# Tuning a minibinder against a plant AP complex sigma subunit

The target was the sigma subunit of a flowering-plant AP complex, one of the adaptors that sort cargo into transport vesicles. The binding site spanned helices, strands and loops, with hydrophobic side chains set among charged ones.

Target sequence: MIRAVMVMNTQGKPRLAKFYDFQPPEKQQELIRSVYGGFLCSRAENVSNFVQADAIFGPDTLMVYKHYATLYFVFVFDSSENELAMLDLIQVFVETLDKCFKNVCELDIVFNFSKMHTILDEIIFGGQVLETISAEVMKAVDEITKLEKASNAVTLVPKSVSGWQSR

Starting binder, 83 residues: GPSSWSEAERERVIEESREILESDAYDASPERRARVYELLLIYIRAPESLSPEDRELLLDGGTELNAAMARARGIPGYFVFNQ

In silico complex, binder last:
Amino acid sequence: MIRAVMVMNTQGKPRLAKFYDFQPPEKQQELIRSVYGGFLCSRAENVSNFVQADAIFGPDTLMVYKHYATLYFVFVFDSSENELAMLDLIQVFVETLDKCFKNVCELDIVFNFSKMHTILDEIIFGGQVLETISAEVMKAVDEITKLEKASNAVTLVPKSVSGWQSR
Amino acid sequence: GPSSWSEAERERVIEESREILESDAYDASPERRARVYELLLIYIRAPESLSPEDRELLLDGGTELNAAMARARGIPGYFVFNQ
Repeated sequence: MIRAVMVMNTQGKPRLAKFYDFQPPEKQQELIRSVYGGFLCSRAENVSNFVQADAIFGPDTLMVYKHYATLYFVFVFDSSENELAMLDLIQVFVETLDKCFKNVCELDIVFNFSKMHTILDEIIFGGQVLETISAEVMKAVDEITKLEKASNAVTLVPKSVSGWQSR
Repeated sequence: GPSSWSEAERERVIEESREILESDAYDASPERRARVYELLLIYIRAPESLSPEDRELLLDGGTELNAAMARARGIPGYFVFNQ
């Protein structure tokens, strides 16, 4: 299973983190600091993007990461997942974000919490891979956004019922 | 950047941010709440006009706001950390 997804800047500040195995908030911060300090903060370009993560996450745990723009994208997973497939999945996530935000930056991620949540859930749900094609992720996200907008309009004050509010 | 957000996405970001900034889930002074909201509106309209200091304040405020949203929604496994 995929155990965690992290997005952090080049200074190790988290911008998004999701743990698919339950972790209390203080442990989550410790794990993020350990990933940055142990593997990312002094990395050279010729270092492999595949890391044994056993020391941080326990036995049979691996990590892959991708540096894109000002951000590190990190997937943490157990040995049931294929390492190259996980690197490809990070690429799907980055491509989807780039389609949404054009040159995605930290502020795009931070303020679009609901959209980030929706995108990530269409790729990975409960630690399991759902979708591996960026175009299909975008299609599903757009459909969910339309349904959420329609539901809110019905619940609050539908535009088509403005007449029943007038006296 | 915000030029790539749809109009509906900009409206959603503004509305969701406002709701949390006005709620008990966001623990900040009235001055900080107002400043974060003001900077968000400037960022959406004219992102290049923000100084590096204002962008950092907006990032910190947005990170706090995301943490407050995650807590208010009670969604397990979805956490955004405040630094």

All structures and outcomes here were computed, with each substitution's effect inferred from a predicted interface rather than measured. Each trial was compared with the best design so far, called the reference.

## Trial 1: Leu59 to Phe

Leu59, in the binder's third helix, rested against target Arg15, Glu106 and Leu107. Next to the reference, the Phe variant was predicted to bind far worse. No reliable binding pose emerged, perhaps because the rigid ring was too bulky for the space. Leucine stayed.

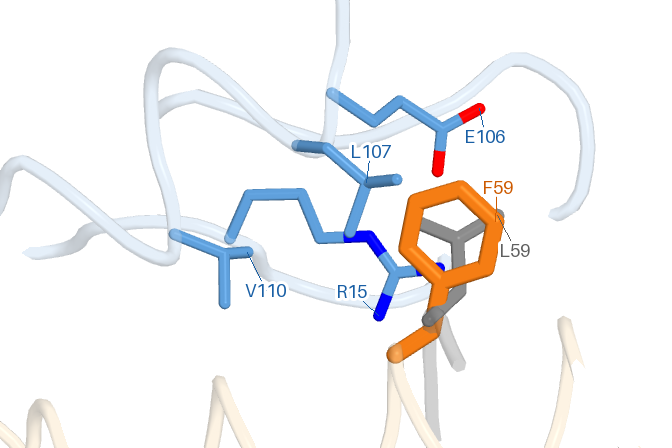
Binder Leu59 to Phe, with the old side chain in gray, the new one in orange, and target Arg15, Glu106, Leu107 and Val110 in blue. Throughout, dashed lines are the polar contacts of just the one model drawn; the text follows the consensus of the predictions, so the two can differ.

## Trial 2: Tyr78 to Phe

In the binder's C-terminal tail, Tyr78 touched target Lys18 and His117 and hydrogen-bonded to Asp121. Carrying Phe, the binder was essentially unchanged in predicted binding. The ring now lay against target Leu16, Ala17 and Phe113, so hydrophobic packing may have offset the lost hydroxyl. Tyrosine was retained.

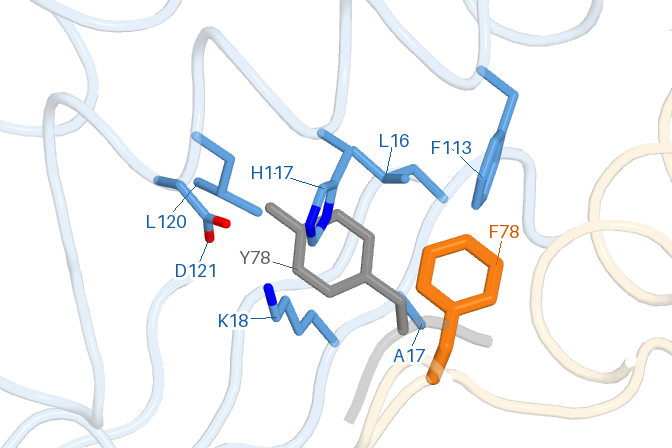
Binder Tyr78 to Phe, with target Leu16, Ala17, Lys18, Phe113, His117 and Asp121.

## Trial 3: Phe79 to Arg

Next along the tail, Phe79 contacted target Gln28 and paired its backbone with Ala17. Arg conferred no real change in modelled binding and was not kept. It found no lasting partner, and binder Gly77 lost its backbone bond to target Phe19. The contacts do not explain why this cost so little.

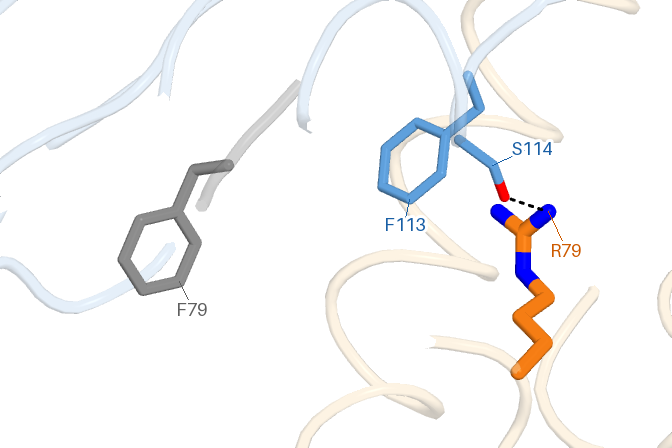
Binder Phe79 to Arg near target Phe113 and Ser114, with the old binder overlaid on the new pose.

## Trial 4: Gly1 to Ile, Trp5 to Thr and Gly77 to Tyr

At the binder's N-terminus, Gly1 and Trp5 hydrogen-bonded to target Asp108, and Trp5 also leaned on Phe101 and Asn112. In the tail, Gly77 paired with the backbone of target Phe19. For predicted binding, the three substitutions were highly detrimental, and they were dropped.

The pose moved, Ile1 and Thr5 held nothing steadily, and Tyr77 met target Lys18 and His117. Losing the large tryptophan ring is a plausible cause, though no substitution was isolated.

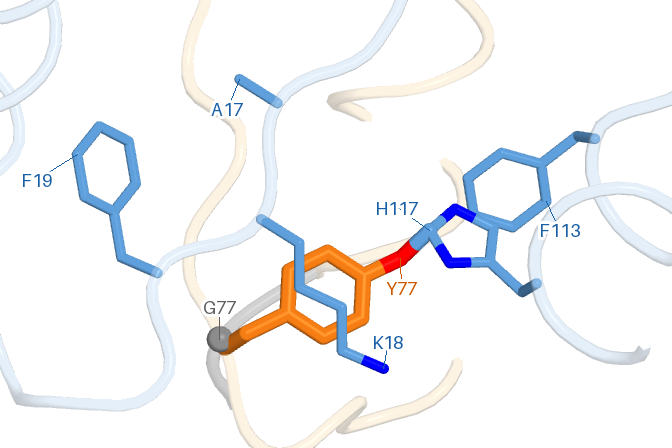
Binder Gly77 to Tyr, with target Ala17, Lys18, Phe19, Phe113 and His117.

## Trial 5: Glu56 to Asp

Glu56, in the binder's third helix, formed a salt bridge with target Lys13. The Asp variant showed about the same computed binding. The shorter acid lost the bridge, suggesting that this charge pair contributed little. Glutamate remained.

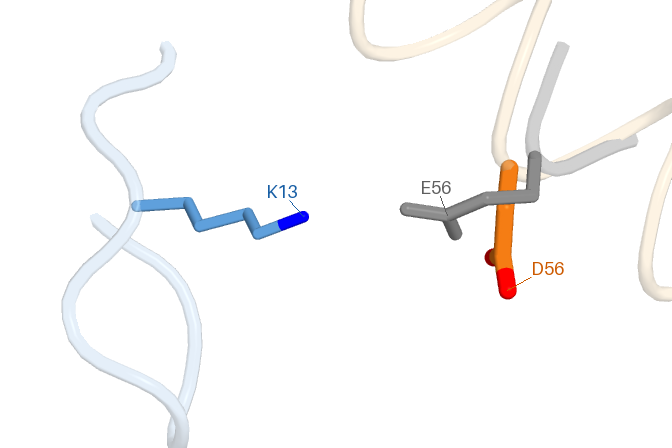
Binder Glu56 to Asp, with target Lys13.

## Trial 6: Arg12 to Tyr

From the binder's first helix, Arg12 made a salt bridge to target Glu148. With Tyr in place, the binder was predicted to fall far short of the reference. It could not be placed on the target with confidence, so blaming the lost charge is only an inference. Arginine stayed.

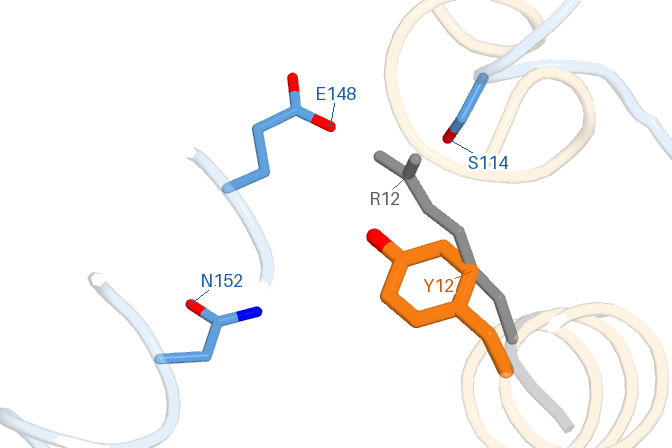
Binder Arg12 to Tyr, overlaid on the earlier pose beside target Ser114, Glu148 and Asn152.

## Trial 7: Val13 to Ile

Val13, also in the binder's first helix, sat against target Phe111. The Ile variant was predicted to bind better than the reference and replaced it. Ile13 kept the contact, and binder Trp5 now reached the same ring, although some contacts elsewhere lapsed. The extra carbon probably filled out the hydrophobic cluster around Phe111.

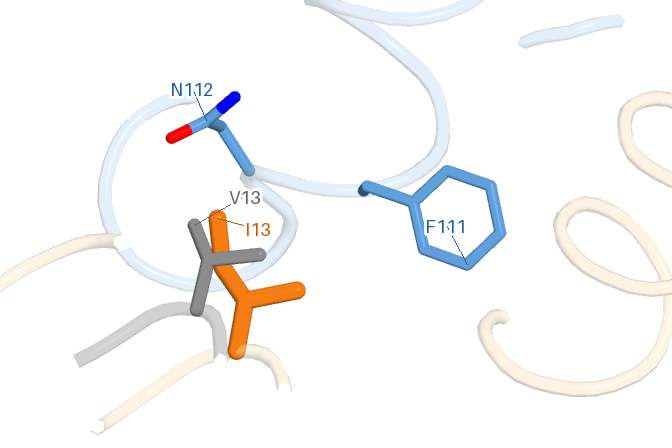
Binder Val13 to Ile, with target Phe111 and Asn112.

## Trial 8: Ser17 to Arg

One helical turn further on, binder Ser17 only grazed target Phe111. Carrying Arg, the binder was about level with the reference in expected binding. The longer side chain lay along Phe111 and hydrogen-bonded to its backbone, gains perhaps offset by the cost of ordering a flexible residue. It was not adopted in this trial.

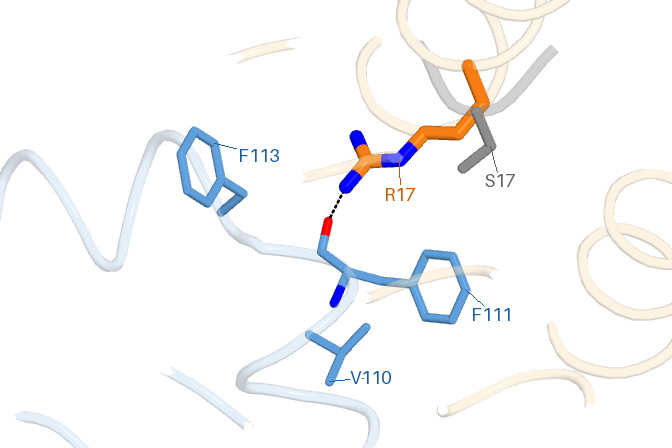
Binder Ser17 to Arg, with target Val110, Phe111 and Phe113.

## Trial 9: Ser4 to Val, Ser17 to Arg and Arg73 to Asn

Ser4, in the binder's N-terminal loop, touched target Phe101 and bonded to its backbone. Binder Ser17 brushed target Phe111, and Arg73, in the third helix, hydrogen-bonded to target Ser114. Together, the substitutions conferred improved predicted binding, and all three entered the reference.

Val4 nestled against target Phe101 and Lys102, Arg17 bonded to the backbones of target Val110 and Phe111, and Asn73 met target Trp164. Arg17 alone had been neutral, so the gain apparently required at least one of the others.

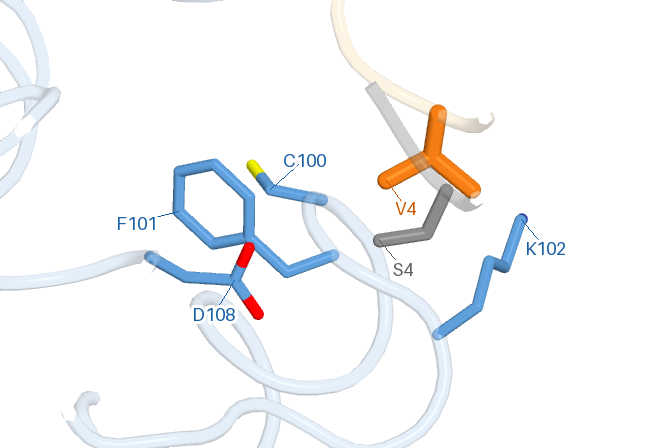
Binder Ser4 to Val, with target Cys100, Phe101, Lys102 and Asp108.

## Trial 10: Leu59 to Phe

In the updated reference, binder Leu59 still contacted target Arg15, Glu106 and Leu107. For modelled binding, Phe was again strongly detrimental and was discarded. The ring kept those partners and added Phe111, but the binder shifted: its Val4 and Trp5 left target Phe101, and its Leu58 left target Leu107. Making room for the ring seems to have disrupted packing elsewhere.

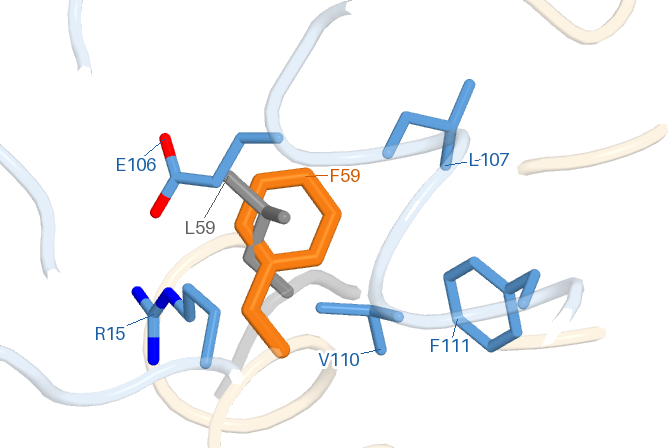
Binder Leu59 to Phe, with target Arg15, Glu106, Leu107, Val110 and Phe111.

## Trial 11: Ile75 to Leu

Ile75, just past the binder's third helix, rested on target Trp164. The Leu variant showed improved predicted binding and became the reference. Leu75 settled against target Phe113 and His117 instead, while binder Leu59 gained target Val110 and binder Tyr78 gained target Leu16. Leucine and isoleucine are isomers, so the benefit probably came from shape, with the branch one carbon farther from the backbone.

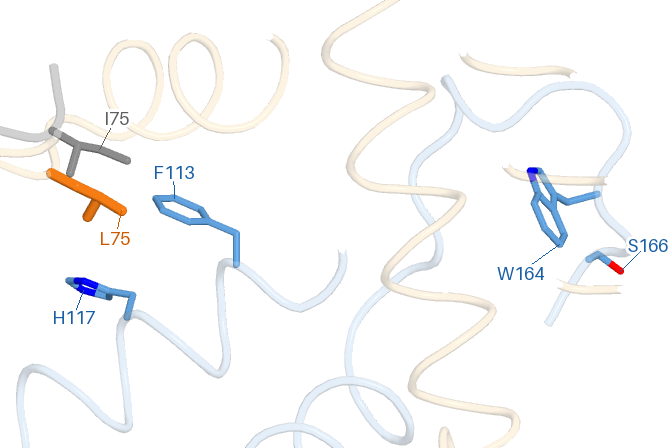
Binder Ile75 to Leu, with target Phe113, His117, Trp164 and Ser166.

## Trial 12: Val4 to Pro

Binder Val4 lay against target Phe101 and Lys102. With Pro in place, the binder underperformed the reference in the prediction, so valine stayed. Pro4 made no stable contact and the pose changed, breaking the bonds from binder Gly1 and Trp5 to target Asp108 and from binder Glu9 to target Lys115. Proline's restricted backbone may have redirected the loop.

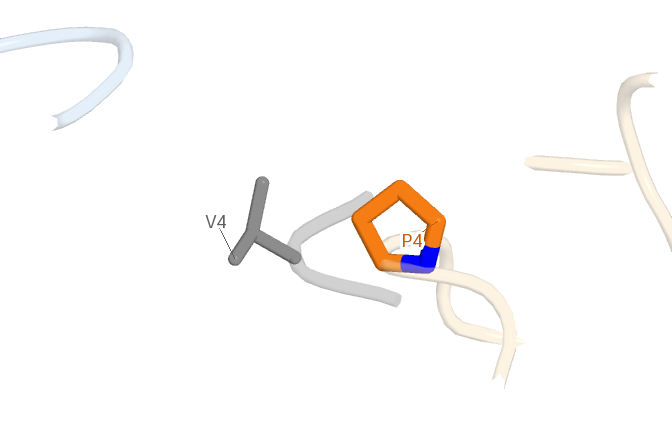
Binder Val4 to Pro, with the old binder overlaid on the new pose and no target residue near enough to draw.

## Trial 13: Glu19 to Leu, Ala70 to Pro and Leu75 to Ile

Glu19, in the binder's first helix, had no regular target partner. Ala70, in its third helix, touched target Phe113, and binder Leu75 touched both Phe113 and His117. The triple variant was predicted to bind far worse than the reference and was set aside.

None of the new residues held the target. Proline may have distorted the helix, and Ile75 reversed an earlier gain, but their shares cannot be separated from each other or from that of Leu19.

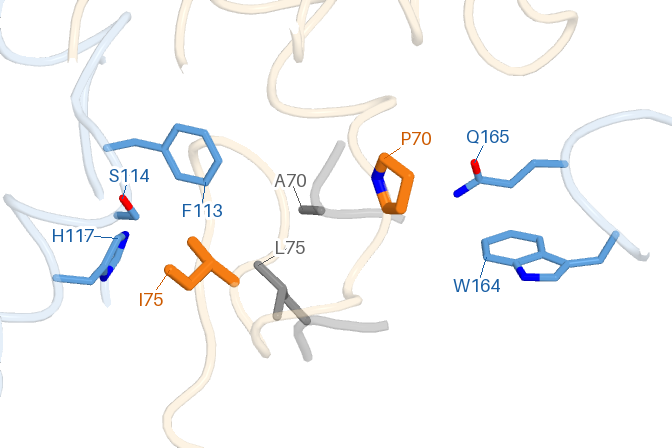
Binder Leu75 to Ile and Ala70 to Pro, with the old binder overlaid on the new pose near target Phe113, Ser114, His117, Trp164 and Gln165.

## Trial 14: Tyr78 to Glu

By now, binder Tyr78 sat among target Leu16, Lys18, Phe113 and His117, hydrogen-bonding to the histidine. Carrying Glu, the binder was impaired in predicted binding. In an altered pose, Glu78 touched only target Gln29, and binder Glu56 and Asp60 lost salt bridges. Given the earlier tolerance of Phe, this partly hydrophobic patch seems to prefer a ring to a carboxylate. Tyrosine was kept.

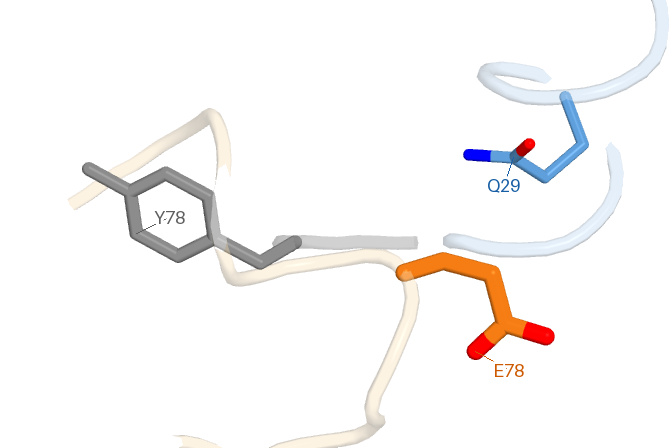
Binder Tyr78 to Glu near target Gln29, with the old binder overlaid on the new pose.

## Trial 15: Ala8 to Phe, Leu58 to Ser and Thr63 to Ile

In the binder's first helix, Ala8 skimmed target Lys149. In its third, Leu58 pressed on target Leu107 and Phe111, while Thr63 lightly touched target Pro14, Arg15 and Val110. The substitutions conferred greatly diminished computed binding and were rejected.

Phe8 packed against target Lys149 and Ile63 against target Arg15 and Val110, but Ser58 scarcely reached target Phe111, and the binder moved. A small polar residue in the hydrophobic cluster is a likely culprit, although it was not tested alone.

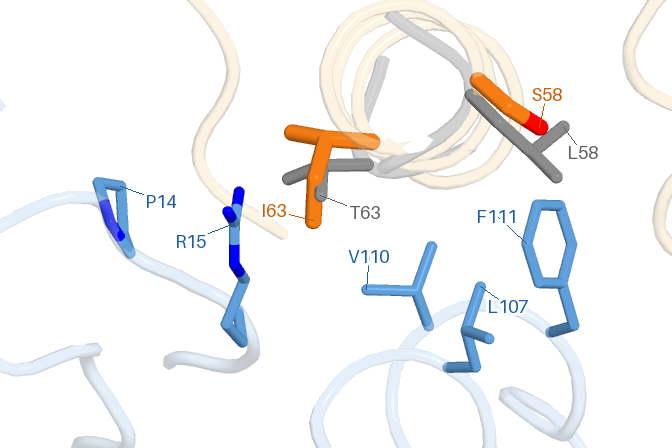
Binder Thr63 to Ile and Leu58 to Ser, with target Pro14, Arg15, Leu107, Val110 and Phe111.

## Trial 16: Glu16 to Asn, Arg17 to Asp and Arg55 to Leu

From the binder's first helix, Glu16 hydrogen-bonded to target Ser114, and Arg17 to the target backbone at Val110 and Phe111. Arg55, in the third helix, grazed target Leu107. With these substitutions, the binder was predicted to underperform the reference by a wide margin, and none was kept.

Asn16 and Asp17 lost those hydrogen bonds, while Leu55 remained peripheral. Shorter reach may have contributed, as may aspartate's inability to donate a hydrogen bond to backbone carbonyls.

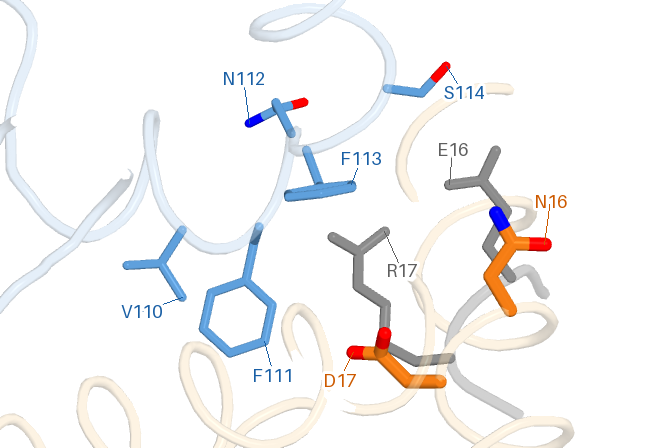
Binder Arg17 to Asp and Glu16 to Asn, with target Val110, Phe111, Asn112, Phe113 and Ser114.

## The final design

The best design came from trial 11 and was predicted to bind far better than the start, with a confidently modelled interface. It carried Ser4 to Val, Val13 to Ile, Ser17 to Arg, Arg73 to Asn and Ile75 to Leu.

Final binder: GPSVWSEAERERIIEERREILESDAYDASPERRARVYELLLIYIRAPESLSPEDRELLLDGGTELNAAMARANGLPGYFVFNQ

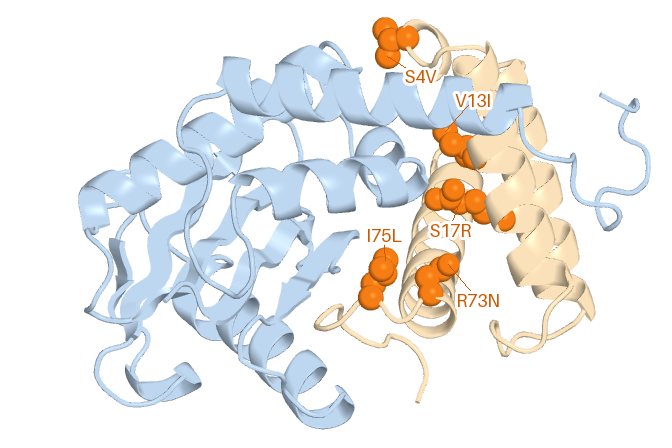
The final complex, with the target in pale blue, the binder in pale orange and the substituted side chains as orange spheres.

## What this target wants

The predictions favored closely fitted hydrophobic side chains around target Leu107, Phe111 and Phe113, supplied by binder Ile13, Leu40, Leu58, Leu59 and Leu75. The clearest individual gains came from modest changes in aliphatic shape at positions 13 and 75.

At the binder's N-terminus, the favored design placed Val4 and Trp5 on target Phe101. In the tail, position 78 appeared to need an aromatic ring more than a hydroxyl. Long polar side chains at binder positions 16 and 17 reached target Ser114 and the nearby backbone, though their individual value was not established. Arg was strongly preferred to Tyr at position 12, even though its salt bridge was absent from the final interface, whereas positions 56 and 79 each tolerated a change.

The predictions argued against Phe at binder position 59, Glu at 78 and Pro at 4. With less certainty, because these came in groups, they also disfavored proline in the third helix and shrinking binder Trp5 or Leu58.